How can a small helical protein grip a surface where greasy side chains lie among histidines, charged groups and exposed backbone? That is the problem posed by this largely β-strand site on Pat, a protein lysine acetyltransferase from Pseudomonas.

The target sequence, which may be a single domain of the protein: MPTLAEHNRQADAAYKEAAPHEHWIDELKDGRHVLIRPLTAADREREYDFIKNLSPESRHARFLGEINEPGKRLMDQLMNVDNQHRMAFIALVHDNGKLIEIGVARYAEAKEHECECAVTVADNWQQQGLGYILMQHLIKAARANGFKRMYTIDGATNSRLRDLTRDLGFHGVIDPNDSTQVISSKTL

The starting design, a 63-residue minibinder: MKIRPGAPLPELREIARELLRRLEREEYPSDVIGFMREVARDPNMTAANLQEALEGVLIVVAS

Predicted structure:
Amino acid sequence: MPTLAEHNRQADAAYKEAAPHEHWIDELKDGRHVLIRPLTAADREREYDFIKNLSPESRHARFLGEINEPGKRLMDQLMNVDNQHRMAFIALVHDNGKLIEIGVARYAEAKEHECECAVTVADNWQQQGLGYILMQHLIKAARANGFKRMYTIDGATNSRLRDLTRDLGFHGVIDPNDSTQVISSKTL
Amino acid sequence: MKIRPGAPLPELREIARELLRRLEREEYPSDVIGFMREVARDPNMTAANLQEALEGVLIVVAS
Repeated sequence: MPTLAEHNRQADAAYKEAAPHEHWIDELKDGRHVLIRPLTAADREREYDFIKNLSPESRHARFLGEINEPGKRLMDQLMNVDNQHRMAFIALVHDNGKLIEIGVARYAEAKEHECECAVTVADNWQQQGLGYILMQHLIKAARANGFKRMYTIDGATNSRLRDLTRDLGFHGVIDPNDSTQVISSKTL
Repeated sequence: MKIRPGAPLPELREIARELLRRLEREEYPSDVIGFMREVARDPNMTAANLQEALEGVLIVVAS
């Protein structure tokens, strides 16, 4: 059994070694390719457009509320990542001369060693395996950053997200404070 | 390989063609080659978008 110091050095080394590899190119089920990388400040307009162009249903599923477009406060919050306590990976697809965002997975520290996550895939790009791919990268990053538990809170009728979290090994329970929601969690 | 900021589109297209040839020759994973083919062969790429795509590929393959 490695000492705590040895374990921490190995985790640091693996994370630093993976920093050039935090960019990935993955293939969707239909054969299209996506570039997945950390969100950066330069992506603010791209992230705004992504959210604005979601269907009302997909925006509701992600934010559990009614928004037509994200305001300044929400955008500031979404762009506030440090790649340690708050992290986001975006998926970019090539489309007619542009790299457009078609998905995002993120986590934010909720309390010591525990993070909350969210994943959203653009409506026309769903059922291509992208949500699973994004979450696998996010889980690995959260684990490497020392988190021991990851959870998400979703509407109880969101069967697609529930299938995804089940396939990723999350365990879901009805929110005891709001029966319209499910809390899904995973030990990291 | 590093791409200077603001490189003009013809320079970026030459870089893209050379990078794609190298990736194919050195037999990089098909996902990487496939993405590179898409961006290298699209006549509608702007310089900014092509530079972003190339920088992404360079980071992926720098492992």

The binder meets the target with its second and third helices and the loop between them. All structures and binding outcomes here are computational estimates, and none has been measured.

## Position 59

In the binder's third helix, I59 rests against the target's P20 and H23. What follows from changing I to A at position 59?

The predicted effect is positive, and A59 is carried forward. Alanine still touches the target's H23 but no longer reaches P20. A small side chain may let the helix settle more comfortably, and alanine also favors helical structure.

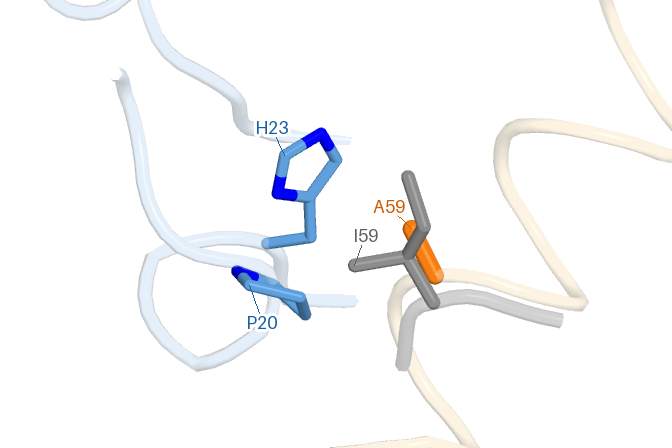
I to A at position 59, with the old side chain gray, the new one orange, and the target's P20 and H23 blue. The close-ups each come from a single predicted structure, whose polar contacts are dashed; only those that persist from model to model count as bonds in the text.

## Positions 35 and 49

The second helix's F35 lies across the target's I25, H33, L35 and L99, while the third helix's N49 hydrogen-bonds to the backbone of target G97. How does a variant fare with F to S at position 35 and N to Y at position 49?

The predicted effect is strongly negative, so neither change stays. The binder can no longer be placed reliably on the target. Serine probably leaves a hydrophobic patch uncovered, though the bulky tyrosine could also contribute.

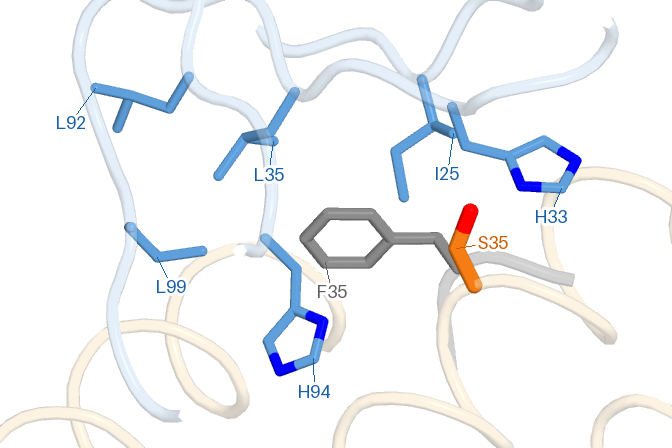
F to S at position 35, overlaid on the earlier pose, near target I25, H33, L35 and L99.

## Positions 39 and 45

The second helix's V39 touches target H94, and M45 in the binder's loop touches target G97. What comes of V to I at position 39 with M to F at position 45?

Together they have a positive predicted effect, and both are kept. I39 makes no consistent contact, whereas F45 lies against the target's H94, G97 and K98. The flat ring plausibly fits this surface better, but the variant does not separate the changes.

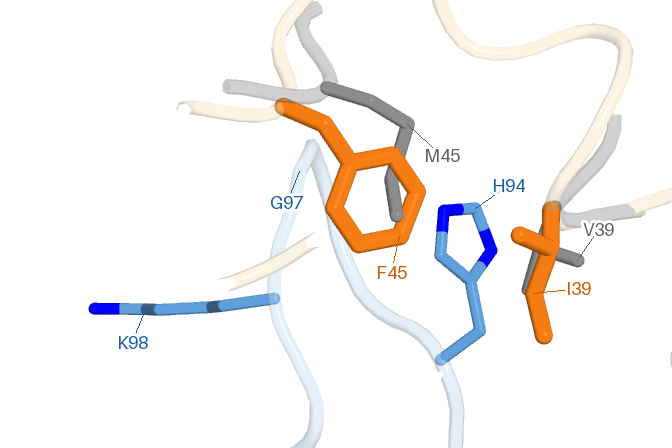
M to F at position 45 and V to I at position 39, with target H94, G97 and K98.

## Positions 52 and 53

On the third helix, E52 forms salt bridges with the target's R37 and R46, and A53 touches its L99. What happens with E to W at position 52 and A to W at position 53?

This pair is dropped for a strongly negative predicted effect. No dependable binding arrangement emerges. Lost charge pairing, crowding by the large rings, or both could be responsible.

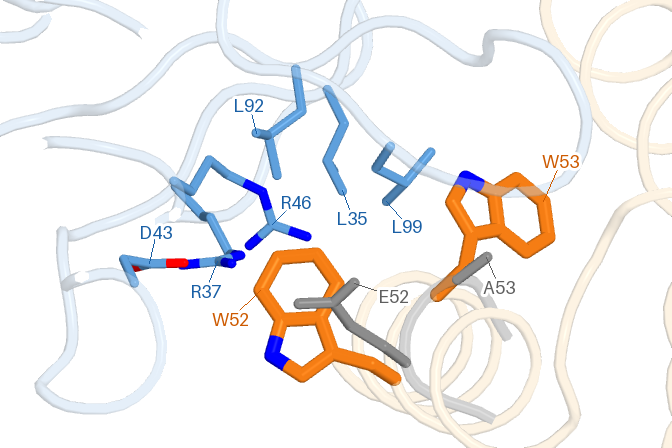
E to W at position 52 and A to W at position 53, overlaid on the earlier pose, near target R37, R46 and L99.

## Positions 45 and 59

The binder's F45 covers the target's H94, G97 and K98, and A59 meets target H23. What is the result of F to M at position 45 with A to V at position 59?

Against the best design so far, the predicted effect is sharply negative, so F45 and A59 remain. Methionine keeps the target's H94 and G97 but loses K98, while valine still touches H23. Both changes move back toward the starting chemistry, and either may carry the cost.

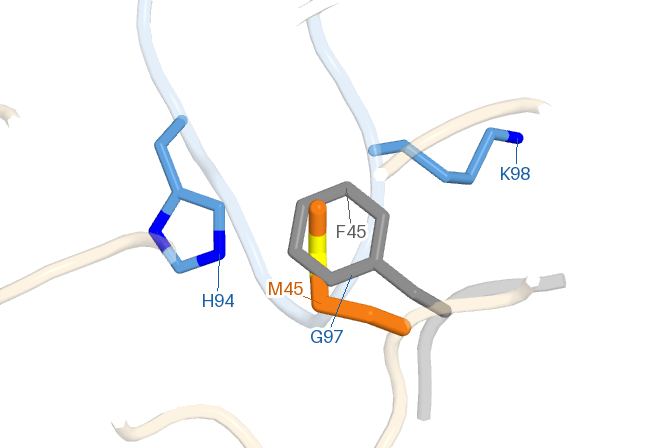
F to M at position 45, with target H94, G97 and K98.

## Positions 28 and 31

The binder's loop residue Y28 has no regular partner on the target. D31, in the second helix, touches target H33 and sits near the negatively charged target E27. What do Y to Q at position 28 and D to S at position 31 do?

Their predicted effect is positive, and this becomes the best design so far. Q28 also lacks a regular partner, while S31 touches target I25 and hydrogen-bonds to its backbone. That bond or relief of charge repulsion could help, as could an indirect contribution from Q28.

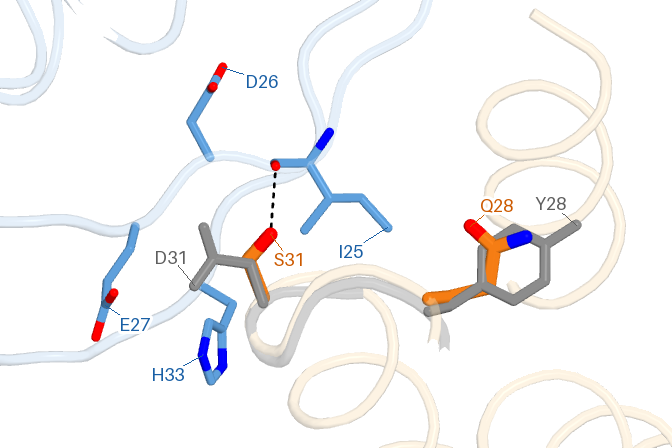
D to S at position 31 and Y to Q at position 28, with target I25, D26, E27 and H33.

## Positions 42 and 59

In the binder's loop, D42 hydrogen-bonds to the target's H94 and G97 backbone and touches its N96. A59 sits against target H23. How does D to K at position 42 fare alongside A to T at position 59?

A large negative predicted effect rules the pair out. Lysine merely touches target H94, without the hydrogen bonds, and the binder's N49 shifts its bond from the backbone of target G97 to that of L99. Threonine still meets target H23. Disturbed loop bonding or a branched residue at position 59 could explain the loss.

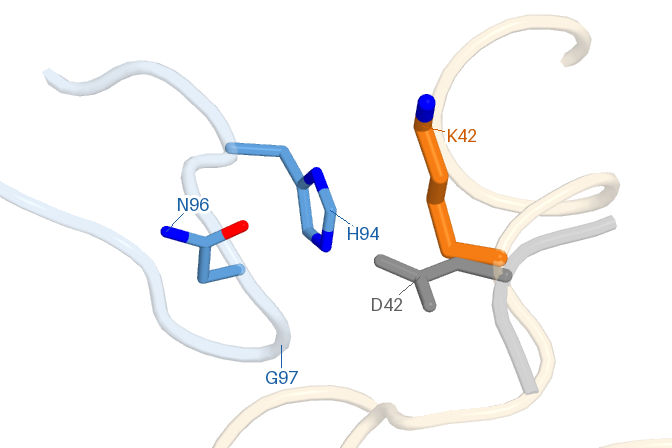
D to K at position 42, with target H94, N96 and G97.

## Position 52

The binder's E52 pairs with the target's R37 and R46 but also lies near its acidic D43. Does E to D at position 52 matter?

The predicted effect is about neutral, and E52 stays. Aspartate bridges only to target R46 but is no longer close to D43, so reduced repulsion may offset reduced attraction.

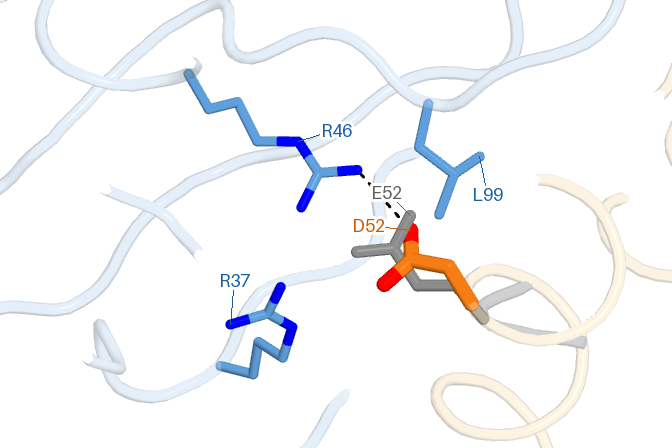
E to D at position 52, with target R37, R46 and L99.

## Positions 31 and 35

The binder's S31 bonds to the backbone of target I25, and F35 covers the target's I25, H33 and L35. What about S to L at position 31 with F to L at position 35?

Here the predicted effect is negative, and neither is adopted. Leucine at position 31 loses the hydrogen bond and touches the target's I25, D26, E27 and H33, while leucine at position 35 fails to reach target L35. Reduced hydrophobic coverage and a greasy group beside acids are both plausible causes.

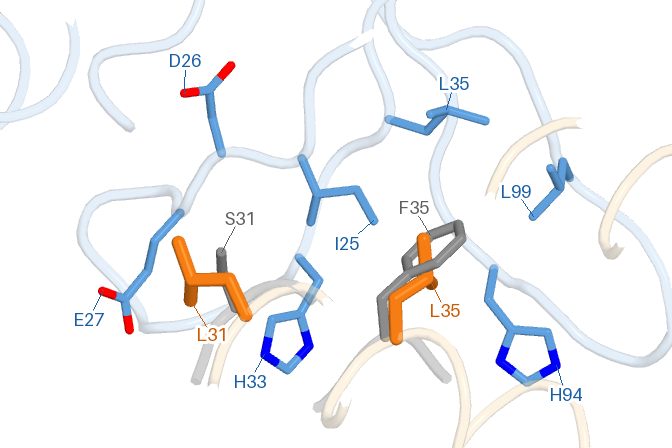
F to L at position 35 and S to L at position 31, with target I25, D26, E27, H33 and L35.

## Position 35

With the binder's F35 still spanning the target's I25, H33 and L35, what does F to D at position 35 do alone?

Its predicted effect is strongly negative, and F35 is retained. The variant has no trustworthy placement on the target. This isolates the position's importance: a small, charged side chain probably cannot replace a ring against nonpolar neighbors.

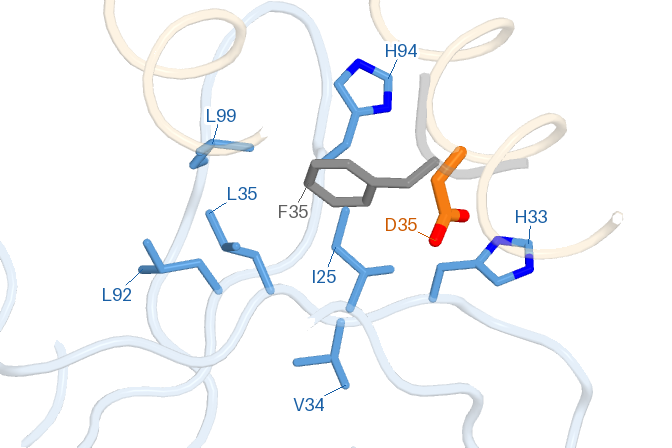
F to D at position 35, overlaid on the earlier pose, near target I25, H33 and L35.

## Glutamine at position 31

The binder's S31 touches target I25 and bonds to its backbone. What follows from S to Q at position 31?

The predicted effect is essentially neutral, leaving S31 in place. Glutamine makes the same contacts, suggesting there is room for a longer polar side chain.

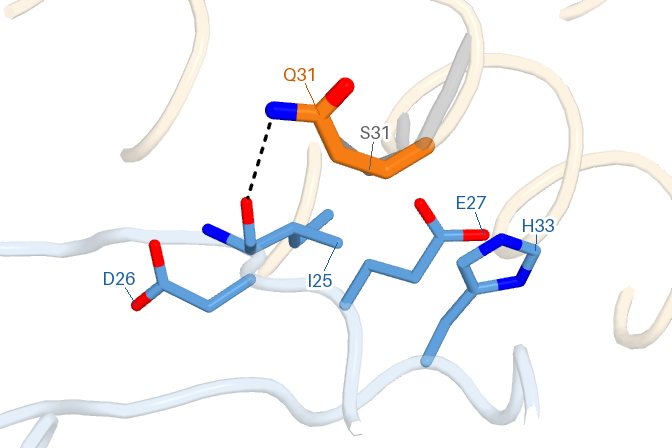
S to Q at position 31, with target I25, D26, E27 and H33.

## Threonine at position 31

Starting again from serine bonded to the backbone of target I25, how does S to T at position 31 compare?

Serine stays, as the predicted effect is negligible. Threonine preserves the bond, and its added contact with target H33 apparently brings little.

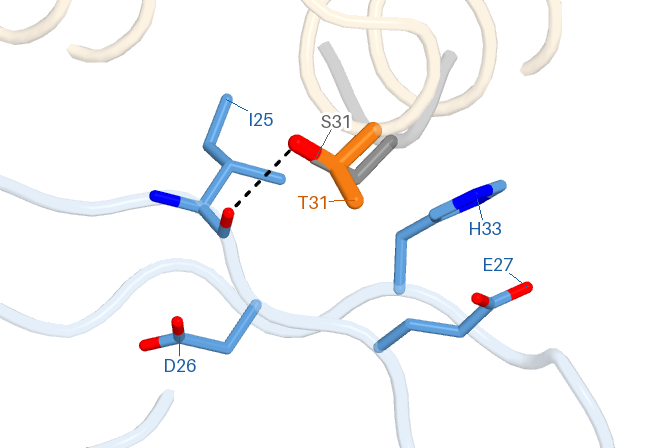
S to T at position 31, with target I25, D26, E27 and H33.

## Positions 15 and 31

The first helix's I15 has no persistent target contact, while S31 bonds to target I25. What results from I to L at position 15 with S to A at position 31?

The pair has a roughly neutral predicted effect and is not kept. L15 remains off the interface, and alanine touches target I25 without the hydrogen bond. The bond therefore seems dispensable, and any earlier benefit at position 31 more likely comes from removing aspartate.

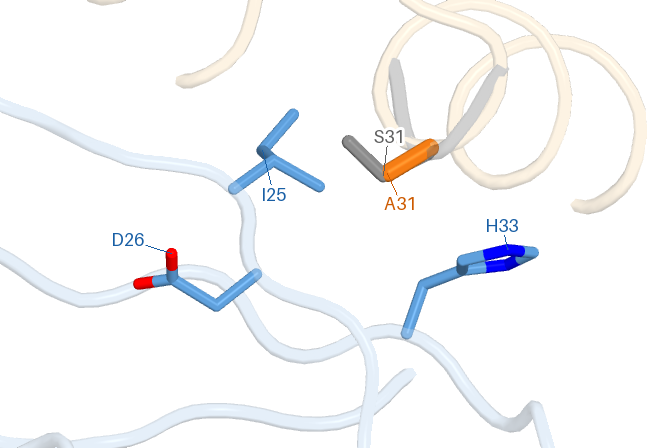
S to A at position 31, with target I25, D26 and H33.

## Glycine at position 52

The binder's E52 reaches the target's R37 and R46. What happens with E to G at position 52?

The predicted effect is negative, so glutamate remains. Glycine makes no lasting target contact. Since aspartate is tolerated, the cost probably reflects losing charge pairing altogether, perhaps compounded by glycine loosening the helix.

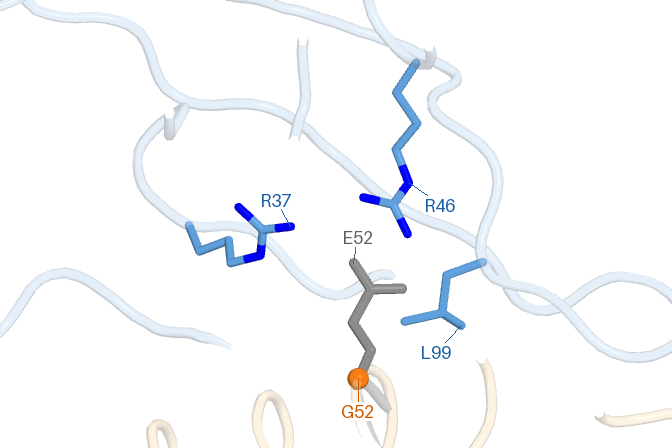
E to G at position 52, with target R37, R46 and L99.

## Positions 30 and 60

The second helix's S30 only grazes target H33, while the third helix's V60 nestles against the target's H23, W24 and I25. How do S to F at position 30 and V to Q at position 60 fare?

Their predicted effect is strongly negative, and both are discarded. Each new residue keeps the old one's neighbors, so the contacts do not explain the result. Burying a polar amide in valine's place may be costly, but F30 cannot be excluded.

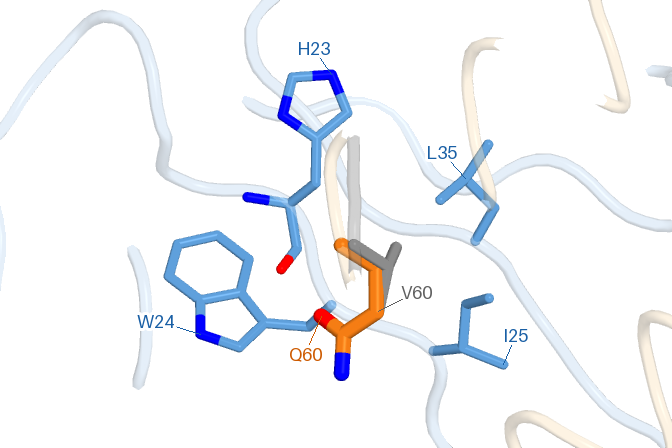
V to Q at position 60, with target H23, W24, I25 and L35.

## Positions 31 and 42

The binder's S31 bonds to target I25, and its D42 to target H94 and G97. What comes of S to A at position 31 with D to S at position 42?

With a near-neutral predicted effect, the best design so far stands. Alanine still touches target I25, and S42 keeps only the bond to target H94. Position 42 thus appears not to need a negative charge, and a small hydrogen-bonding group may suffice.

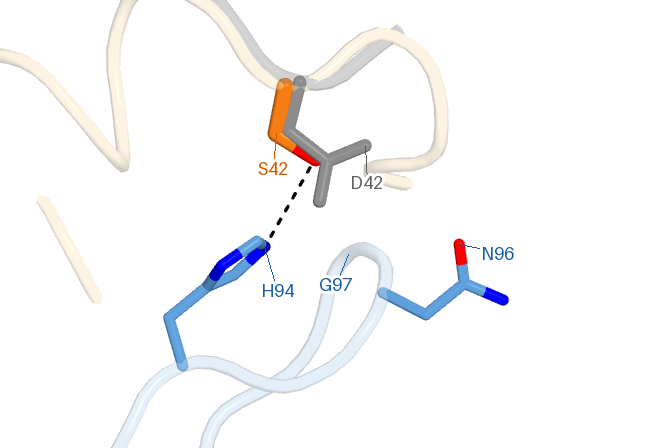
D to S at position 42, with target H94, N96 and G97.

## Positions 45 and 52

The binder's F45 now rests on the target's H94 and G97, and E52 pairs with target R37 and R46. What follows from F to K at position 45 with E to Q at position 52?

The predicted effect is large and negative, and neither change is kept. Lysine scarcely reaches target G97, while glutamine trades the salt bridges for a hydrogen bond to target R46. Lost ring packing and lost charge attraction may both contribute.

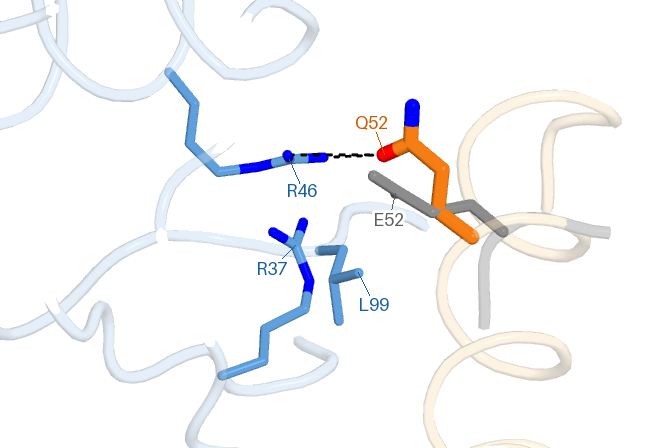
E to Q at position 52, with target R37, R46 and L99.

## What the predictions favor

The best design overall: MKIRPGAPLPELREIARELLRRLEREEQPSSVIGFMREIARDPNFTAANLQEALEGVLAVVAS

It carries Y to Q at position 28, D to S at position 31, V to I at position 39, M to F at position 45 and I to A at position 59. Relative to the start, the predicted effect is strongly positive, and the interface is modelled with confidence.

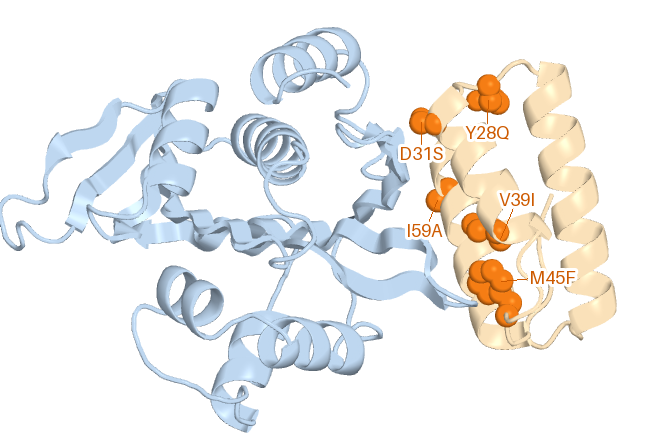
The final complex, with the target pale blue, the binder pale orange, and side chains that differ from the start as orange spheres.

The predictions favor phenylalanine at binder position 35, over the target's I25, H33 and L35, and an acid at position 52, facing target R46. They also favor a small alanine at position 59, beside target H23. Evidence from paired changes supports phenylalanine at position 45, against target H94 and G97, valine at position 60, against target H23, W24 and I25, and aspartate or serine at position 42, bonding to target H94. Position 31 accepts several small or polar uncharged residues.

The clearest things to avoid are aspartate at position 35 and loss of the side chain at position 52. With less certainty about individual causes, the predictions also disfavor an acid or leucine at position 31, lysine at position 42 or 45, tryptophans at positions 52 and 53, branched residues at position 59, and glutamine at position 60.